Notes on a nanobody against an integrase arm-type domain

Target, an integrase arm-type DNA-binding domain-containing protein from Rhodobacterales (possibly one domain of it): MPSLRLTRKSVDALPLTTAGQEFYRDDILRGFGVRVGTRSKVFFAEGQVDRQTKRVSIGRADVIAVDVARKRALGLLSAMAAGRDPSADRRALRS
Binder at the start, a nanobody: EVQLVESGGGVVQPGGSLRLSCVASRITFDKYLLAWYRQTPGNQRDWLATILGEDLQDYADSVKGRFTVSRDNAKNTVYLQMNSLRPEDTALYYCRDLYYKYWGQGTLVTVSS

Folding the sequences together gives this model.
């Protein structure tokens, strides 16, 4: 999978796909990336929880700034490294 | 391979301060993604703070405003400055590269009068 420094400029320059999805990984924060489809780009964090790979969507690139998304990914990845499942914690905090 | 060594633990009074160190042994470590955790007996390790480079850092709510993570590239060291310490901060403290799955032995912090 391609790796690049994710910035507003670099993410904006990523071409939308004609079909399916392409994944681009941040070269600053491993596990942070962007999923690019035909109509949208969505930031994600991907880490291990109890030896299971978990990929958590953070937000659309047209809604959340890259720097904010990277900071959220940092927290998600840090919690996953200690064995916490952020999808469970985040659902509990939503209202 | 990255070797990380925690140090700086000790006994301190409530309200006191302590600085922990995490020394990295790899010279090619140019994007330090180091995180601090702590563990009390019978509990999971809790994430405290993470730093990547000079600009990106985040903290758990339980320590925000009291703990500060920082780095010194010349010494390949990441620090955890702990201020306004409380008895509940008593724990074994670990640093870890987020991508390296092994835990070190940690450094013990005891906050007690």
């Amino acid at each position: 999978m391609p790796s690049l420094r994710l910035t507003r400029k670099s993410v904006d320059a990523l071409p939308l796909t004609t079909a399916g999805q392409e994944f681009y990984r941040d070269d600053i924060l491993r596990g942070f990336g962007v999923r690019v489809g035909t109509r949208s780009k969505v930031f994600f964090a991907e880490g291990q929880v109890d030896r299971q790979t978990k990929r958590v969507s953070i937000g659309r690139a047209d809604v959340i700034a890259v720097d904010v998304a990277r900071k959220r990914a940092l927290g998600l990845l840090s919690a996953m490294a200690a064995g916490r499942d952020p999808s469970a914690d985040r659902r509990a905090l939503r209202s | 391979e990255v070797q990380l060594v925690e140090s700086g633990g000790g006994v301190v009074q409530p309200g006191g301060s302590l600085r922990l160190s995490c020394v990295a042994s790899r010279i090619t470590f140019d994007k330090y993604l180091l995180a601090w955790y702590r563990q009390t007996p019978g509990n999971q390790r809790d994430w405290l703070a993470t730093i990547l480079g000079e600009d990106l850092q985040d903290y758990a709510d339980s320590v925000k405003g009291r703990f500060t993570v920082s780095r010194d590239n010349a010494k390949n060291t990441v620090y955890l400055q702990m201020n306004s310490l409380r008895p509940e901060d008593t724990a074994l403290y670990y640093c870890r590269d987020l991508y390296y799955k092994y835990w070190g032995q940690g450094t013990l912090v005891t906050v007690s009068s």

Numbering runs sequentially along each chain as shown. The site lies on helical parts of the target, with R70, K71, L74, G75, L77, S78, A81 and A82, and on a nearby loop, with I28, L29 and R30. It therefore offers a greasy strip, small residues such as G75 and S78, and positive charge from R30, R70 and K71. A nanobody meets its target mainly through three loops, CDR1, CDR2 and CDR3, sometimes helped by its framework. Structures and binding outcomes here all come from computation; they are reasonable guesses, and nothing was measured. The starting binder could not be placed on the target reliably, so its contacts were unknown. In each trial, replacements were made in the best design so far, called the parent.

Trial 1. Three binder residues were replaced: L56→S and D58→Y in CDR2, and Y99→N in CDR3. What the old residues touched was unknown. The L56→S, D58→Y, Y99→N variant was a drop: it was predicted to bind the target worse, and the parent stayed. The new side chains could not be placed reliably either. S56 is smaller and more polar than leucine, which may have cost greasy contact, but the model could not show this.

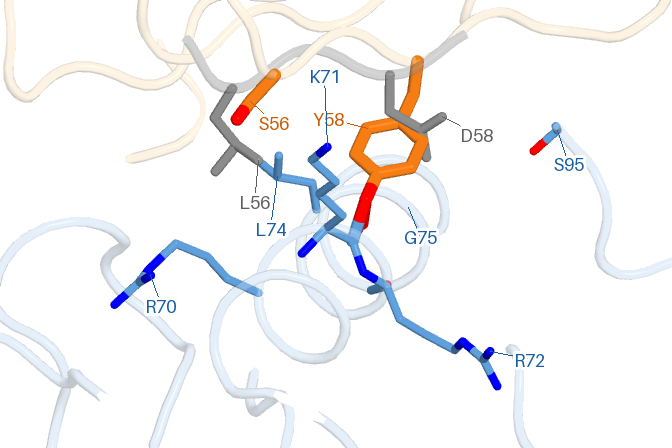
Close-up of L56→S and D58→Y near target residues R70, K71 and L74, with the old side chains gray, the new ones orange and the target blue. Throughout, dashed lines are the polar contacts of just the one model drawn; a bond that most other predictions lack is treated as absent in the text.

Trial 2. A change was made to the binder: L56→Q in CDR2 and Y99→F in CDR3. The parent's contacts at both positions were still unknown. The predicted outcome for binding was a decline, and the parent was kept. Y99→F removes only a hydroxyl group, while L56→Q exchanges a greasy side chain for a polar one. With no dependable pose, the contacts could not say which mattered.

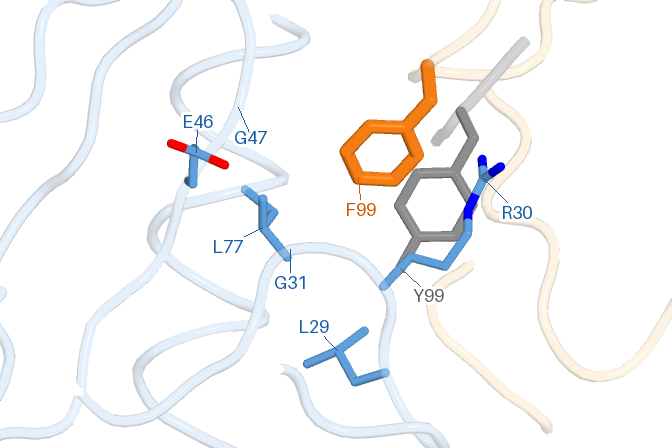
Close-up of Y99→F, with target residues L29, R30 and L77 among those drawn.

Trial 3. Two CDR2 leucines were replaced, L52→I and L56→D, again with no trustworthy contacts to start from. Together they yielded a binder that, compared to the parent, was predicted to grip the target less firmly, so the parent was unchanged. Neither new residue could be placed with confidence. L52→I keeps the greasy character and L56→D abandons it, but the pair was tested together and the loss cannot be divided.

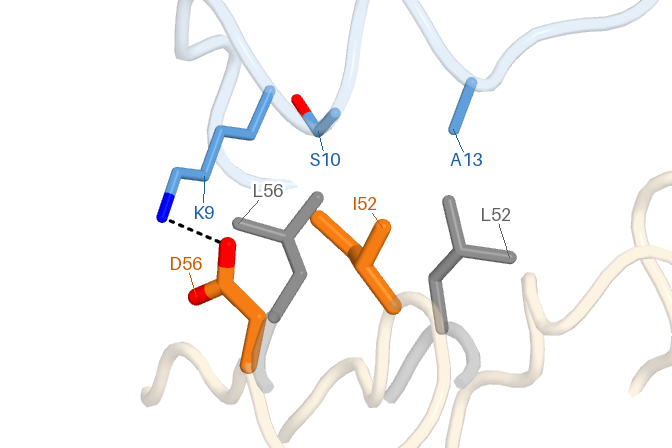
Close-up of L52→I and L56→D, with the old binder laid onto the new pose and target residues K9, S10 and A13 drawn.

Trial 4. The replacements were D55→E in CDR2 and Y99→D in CDR3. The old residues had no reliable contacts. Here is what the pair did to this binder: it raised the predicted affinity, and the design carrying E55 and D99 became the parent. E55 made no lasting contact with the target, whereas D99 lay against the target's R30. A negative side chain beside a positive one is a likely reason for the gain, though D55→E was not tested apart.

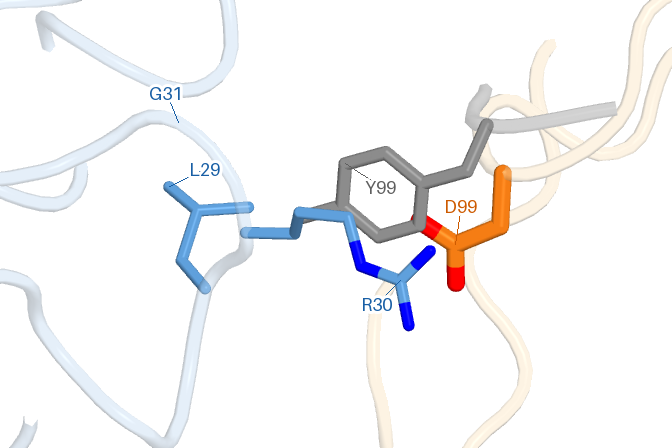
Close-up of Y99→D, with target residues L29, R30 and G31 drawn.

Trial 5. The new parent could be read in more detail. L56→I was made in CDR2, where L56 rested on R70, K71 and L74. In CDR3 came R96→W, where R96 hydrogen-bonded to the backbone of A81, and L98→F, where L98 touched S78. Summary for the three: a predicted setback, and the parent stayed. I56 only grazed I28, R70 and L74. W96 still met A81 but without the hydrogen bond, and F98 spread over L77, S78 and A81. The weaker hold at 56 and the lost bond at 96 may both have contributed.

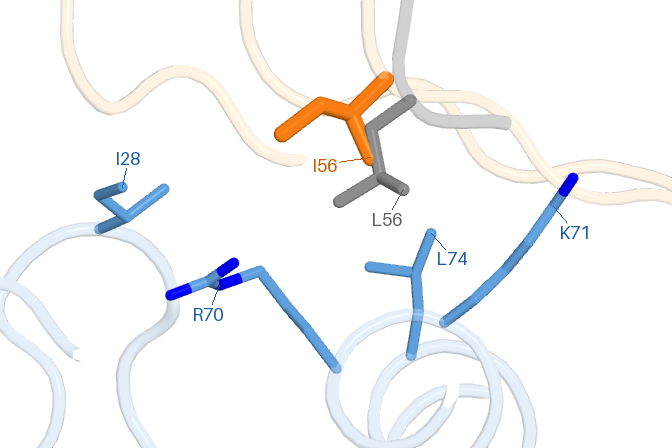
Close-up of L56→I, with target residues I28, R70, K71 and L74 drawn.

Trial 6. L52→V was made in CDR2, with L98→Y and D99→W in CDR3. In the parent, L52 lay against I28 and L29, L98 against S78, and D99 against R30. Introducing the three into the binder lowered its predicted affinity for the target, and the parent was retained. None of the new side chains had a dependable position. D99→W removed the negative charge facing R30, which probably did not help, but the other two changes may have mattered as much.

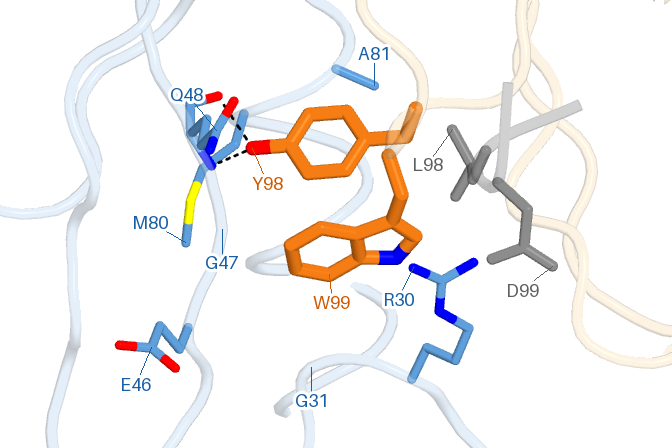
Close-up of L98→Y and D99→W, with target residues R30, G31, E46 and A81 among those drawn.

Trial 7. Y32→S and L34→M were made in CDR1 and G53→S in CDR2. None of the three old residues held a steady contact with the target. The Y32→S, L34→M, G53→S variant was a keeper: it was predicted to bind the target better, and it became the parent. The new residues made no steady contact either, but the whole pose shifted. Framework residue Y37 exchanged a hydrogen bond to the backbone of S78 for one to the backbone of A81, and gave up its contacts with S78 and A82. W47 now covered A82, while R26 came near R30, a pairing of like charges. The direct contacts of the replaced residues do not explain the gain.

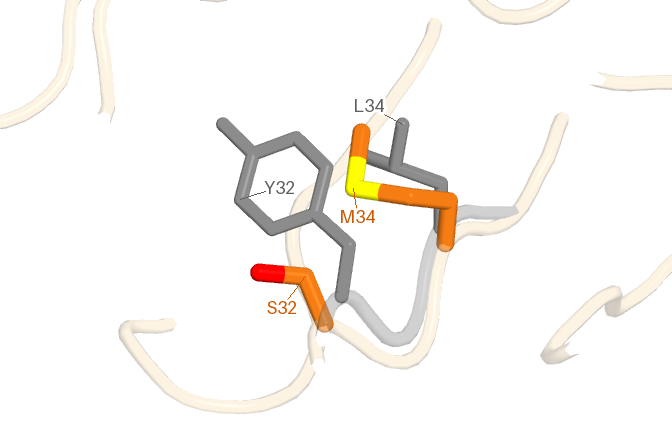
Close-up of Y32→S and L34→M, with the old binder laid onto the new pose and no target residue close enough to be drawn.

Trial 8. A change was made to the binder: D58→E in CDR2, with L98→T and D99→G in CDR3. D58 had touched S78, L98 had touched A81, and D99 had formed a salt bridge with R30. The predicted outcome for binding was a large decline, and the parent stayed. E58 reached K71 and L74 instead of S78, T98 still met A81, and G99 touched nothing steadily. W47 also lost A82. Losing the salt bridge is a plausible part of the cause, since glycine has no charge to offer R30.

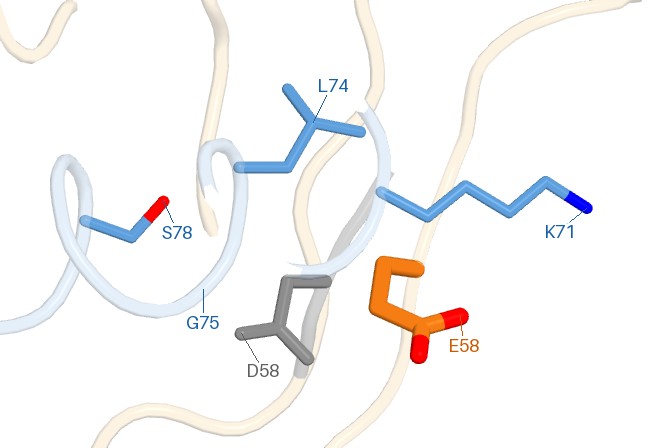
Close-up of D58→E, with target residues K71, L74, G75 and S78 drawn.

Trial 9. Two CDR2 residues were replaced: L52→T, where L52 covered I28 and L29, and D58→Q, where D58 sat against S78. They yielded a binder that, compared to the parent, was predicted to grip the target far less firmly, and the parent was kept. Neither new residue could be placed reliably. Threonine is smaller and more polar than leucine, so it probably suited the greasy I28 and L29 less well; the share due to D58→Q is unknown.

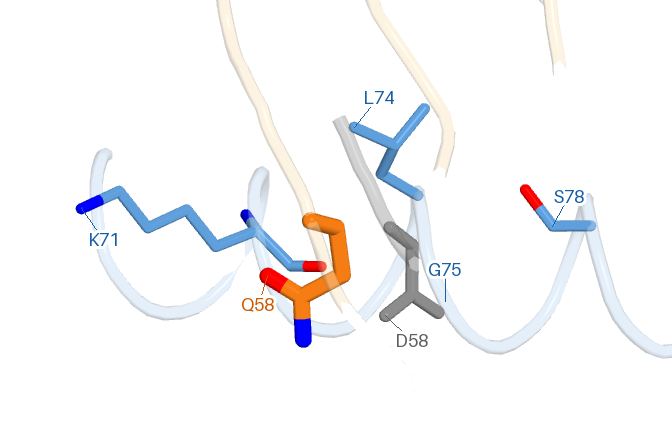
Close-up of D58→Q, with target residues K71, L74, G75 and S78 drawn.

Trial 10. D58→N was made in CDR2, with D99→Y and K101→G in CDR3. D58 touched S78, D99 held its salt bridge with R30, and K101 lay against Q48. Here is what the three did to this binder: they lowered its predicted affinity, and the parent stayed. N58 turned to K71 and L74, with a hydrogen bond to the backbone of K71. Y99 kept hold of R30, including its backbone, but without a charge; G101 touched nothing steadily. Y37 and W47 also lost contacts, with A81 and A82 respectively. The missing charge at 99 may have weighed on the result.

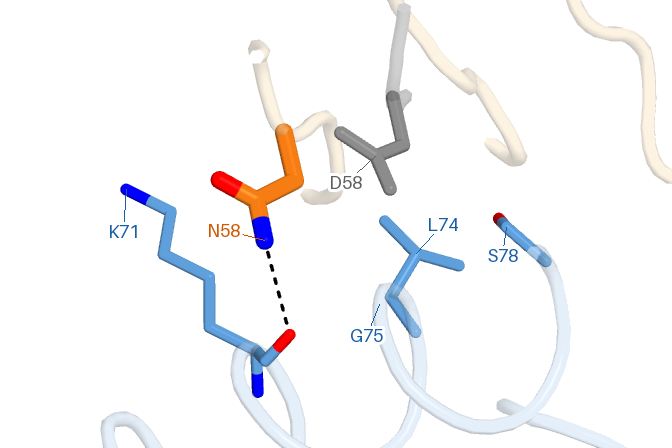
Close-up of D58→N, with target residues K71, L74, G75 and S78 drawn.

Trial 11. The CDR2 replacements were T50→N and L56→Y. T50 had hydrogen-bonded to S78, and L56 had rested on R70. Summary for the pair: a large predicted setback, with the parent unchanged. Yet the new residues looked busy. N50 kept the bond to S78 and added contact with L74, including its backbone, while Y56 hydrogen-bonded to D67 and R70. The pose shifted, however, and W47 lost A82. Good local contacts did not rescue the variant, perhaps because the larger side chains disturbed the rest of the interface.

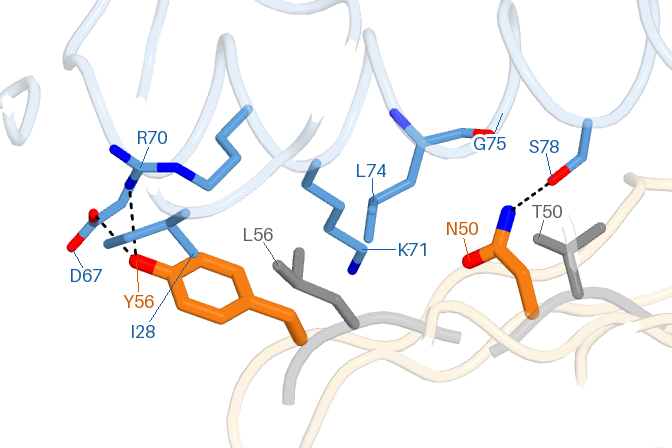
Close-up of L56→Y and T50→N, with target residues D67, R70, L74 and S78 among those drawn.

Trial 12. Three CDR2 positions were replaced together: T50→V, L56→G and D58→F. The old residues were the T50 bonded to S78, the L56 resting on R70 and the D58 beside S78. Introducing the three into the binder greatly lowered its predicted affinity for the target, and the parent was retained. No new residue had a dependable position. Valine cannot make threonine's side-chain hydrogen bond, and glycine has no side chain to cover R70; either loss could have contributed.

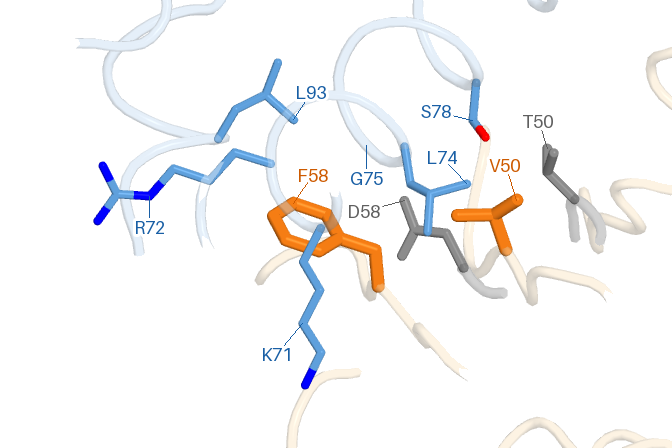
Close-up of D58→F and T50→V, with target residues K71, L74, G75 and S78 among those drawn.

Trial 13. L52→W was made in CDR2, where L52 covered I28 and L29, and R96→K in CDR3, where R96 no longer held a steady contact. The L52→W, R96→K variant was a drop: it was predicted to bind the target far worse, and the parent stayed. W52 still covered I28 and L29 and even hydrogen-bonded to the backbone of I28, and K96 touched nothing steadily. These contacts do not explain the size of the loss, though tryptophan's bulk may be a poor fit.

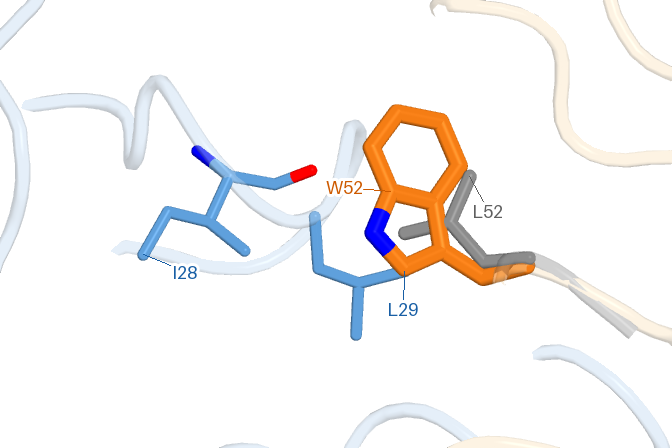
Close-up of L52→W, with target residues I28 and L29 drawn.

Trial 14. A change was made to the binder: L33→Q in CDR1, L52→F in CDR2 and D99→E in CDR3. L33 had lain against L77, L52 against I28 and L29, and D99 had bridged to R30. The predicted outcome for binding was a large decline, and the parent was kept. None of the new residues could be placed reliably. Polar glutamine is an unlikely partner for a leucine. D99→E kept the charge on a longer side chain, and that did not save the set.

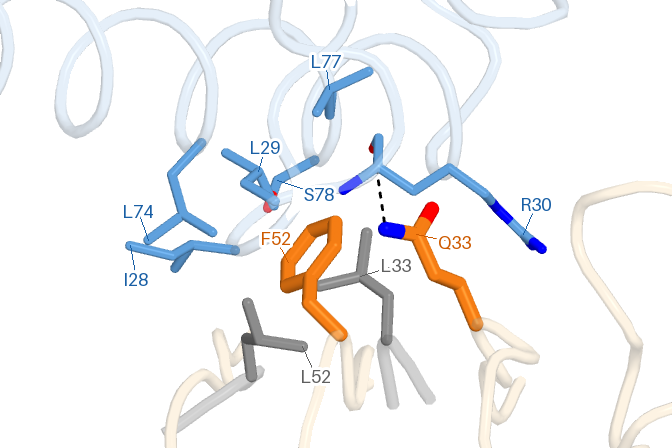
Close-up of L52→F and L33→Q, with target residues I28, L29, L74 and L77 among those drawn.

Trial 15. The replacements were T28→D in CDR1, where T28 had no steady contact, and K101→G in CDR3, where K101 lay against Q48. They yielded a binder that, compared to the parent, was predicted to grip the target more firmly, and it became the new parent. D28 and G101 made no steady contact, and D99 no longer rested on R30. The contacts therefore do not explain the gain. Both changes made the binder more negative, which may suit a target rich in arginine and lysine.

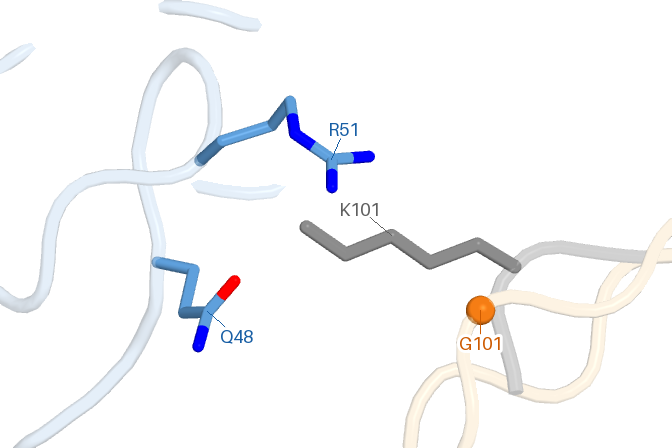
Close-up of K101→G, with target residues Q48 and R51 drawn.

Trial 16. Two neighbors in CDR2 were replaced: L56→I, where L56 rested on R70 and K71, and Q57→E, where Q57 only brushed L74. Here is what the pair did to this binder: it greatly lowered the predicted affinity, and the parent stayed. Neither new residue was placed reliably. Isoleucine is as greasy as leucine but differently branched, so shape may matter at 56, although Q57→E could share the blame.

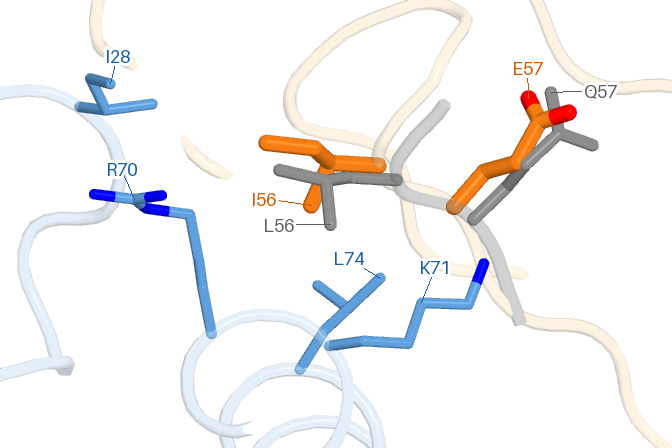
Close-up of L56→I and Q57→E, with target residues I28, R70, K71 and L74 drawn.

Trial 17. L33→D was made in CDR1, where L33 lay against L29, and L52→T in CDR2, where L52 covered I28 and L29. Summary for the pair: a large predicted setback, and the parent was unchanged. Neither new residue had a dependable position. Both changes put more polar side chains where leucines had met greasy target residues, which probably weakened that patch.

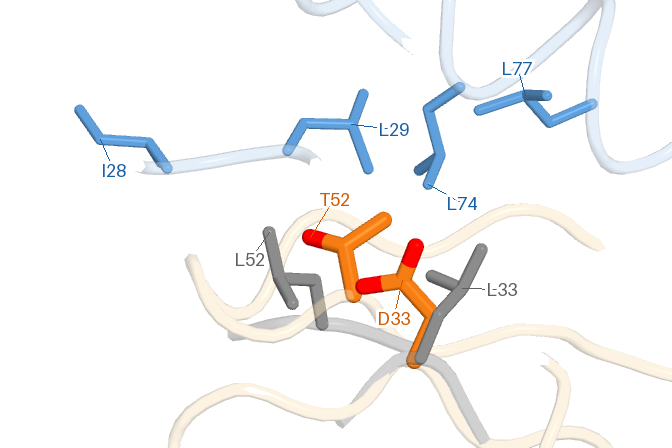
Close-up of L33→D and L52→T, with the variant laid onto the earlier design's pose and target residues I28, L29, L74 and L77 drawn.

The overall best was the parent left by trial 15. It carries T28→D, Y32→S, L34→M, G53→S, D55→E, Y99→D and K101→G, and it was predicted to bind far better than the start, in a pose the model held with confidence.

Final binder: EVQLVESGGGVVQPGGSLRLSCVASRIDFDKSLMAWYRQTPGNQRDWLATILSEELQDYADSVKGRFTVSRDNAKNTVYLQMNSLRPEDTALYYCRDLDYGYWGQGTLVTVSS

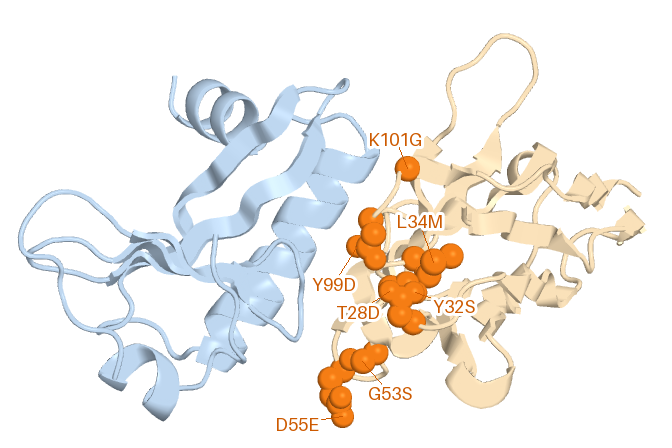
The whole final complex, with the target pale blue, the binder pale orange and the side chains that differ from the start shown as orange spheres.

What this target wants from a binder

The predictions favor leucine at the greasy contact points. In the final model, L33 meets L29, L52 covers I28 and L29, L56 lies along R70 and K71, and L98 touches A81. Every replacement tried at these positions belonged to a losing set, whether smaller, larger or more polar. The evidence is broadest at 52 and 56, where even isoleucine did not do well. Changes there are best avoided, though each was tested alongside others.

Between these leucines, the predictions favor small polar or acidic side chains facing S78. T50 hydrogen-bonds to it and D58 rests against it. Asparagine and valine at 50, and tyrosine, glutamate, glutamine, asparagine and phenylalanine at 58, all came in losing sets. Framework residues Y37 and W47 complete the site around S78, A81 and A82. They were never replaced, so keeping them is prudent but untested.

Charge is the other theme. Aspartate at 99 arrived with a gain, and every set that later removed it lost, including one with glutamate. Its contact with R30 is not part of the final confident interface, however, so its role there is less certain. Acid at 28 and the loss of lysine at 101 also arrived with a gain, but K101→G had earlier been part of a losing set.

Two cautions remain. Replacements always came in groups, so no single one has been proved responsible for anything. And extra local contacts, as with Y56 or W52, did not guarantee a better prediction: the predictions favor keeping the whole pose intact over enriching one spot.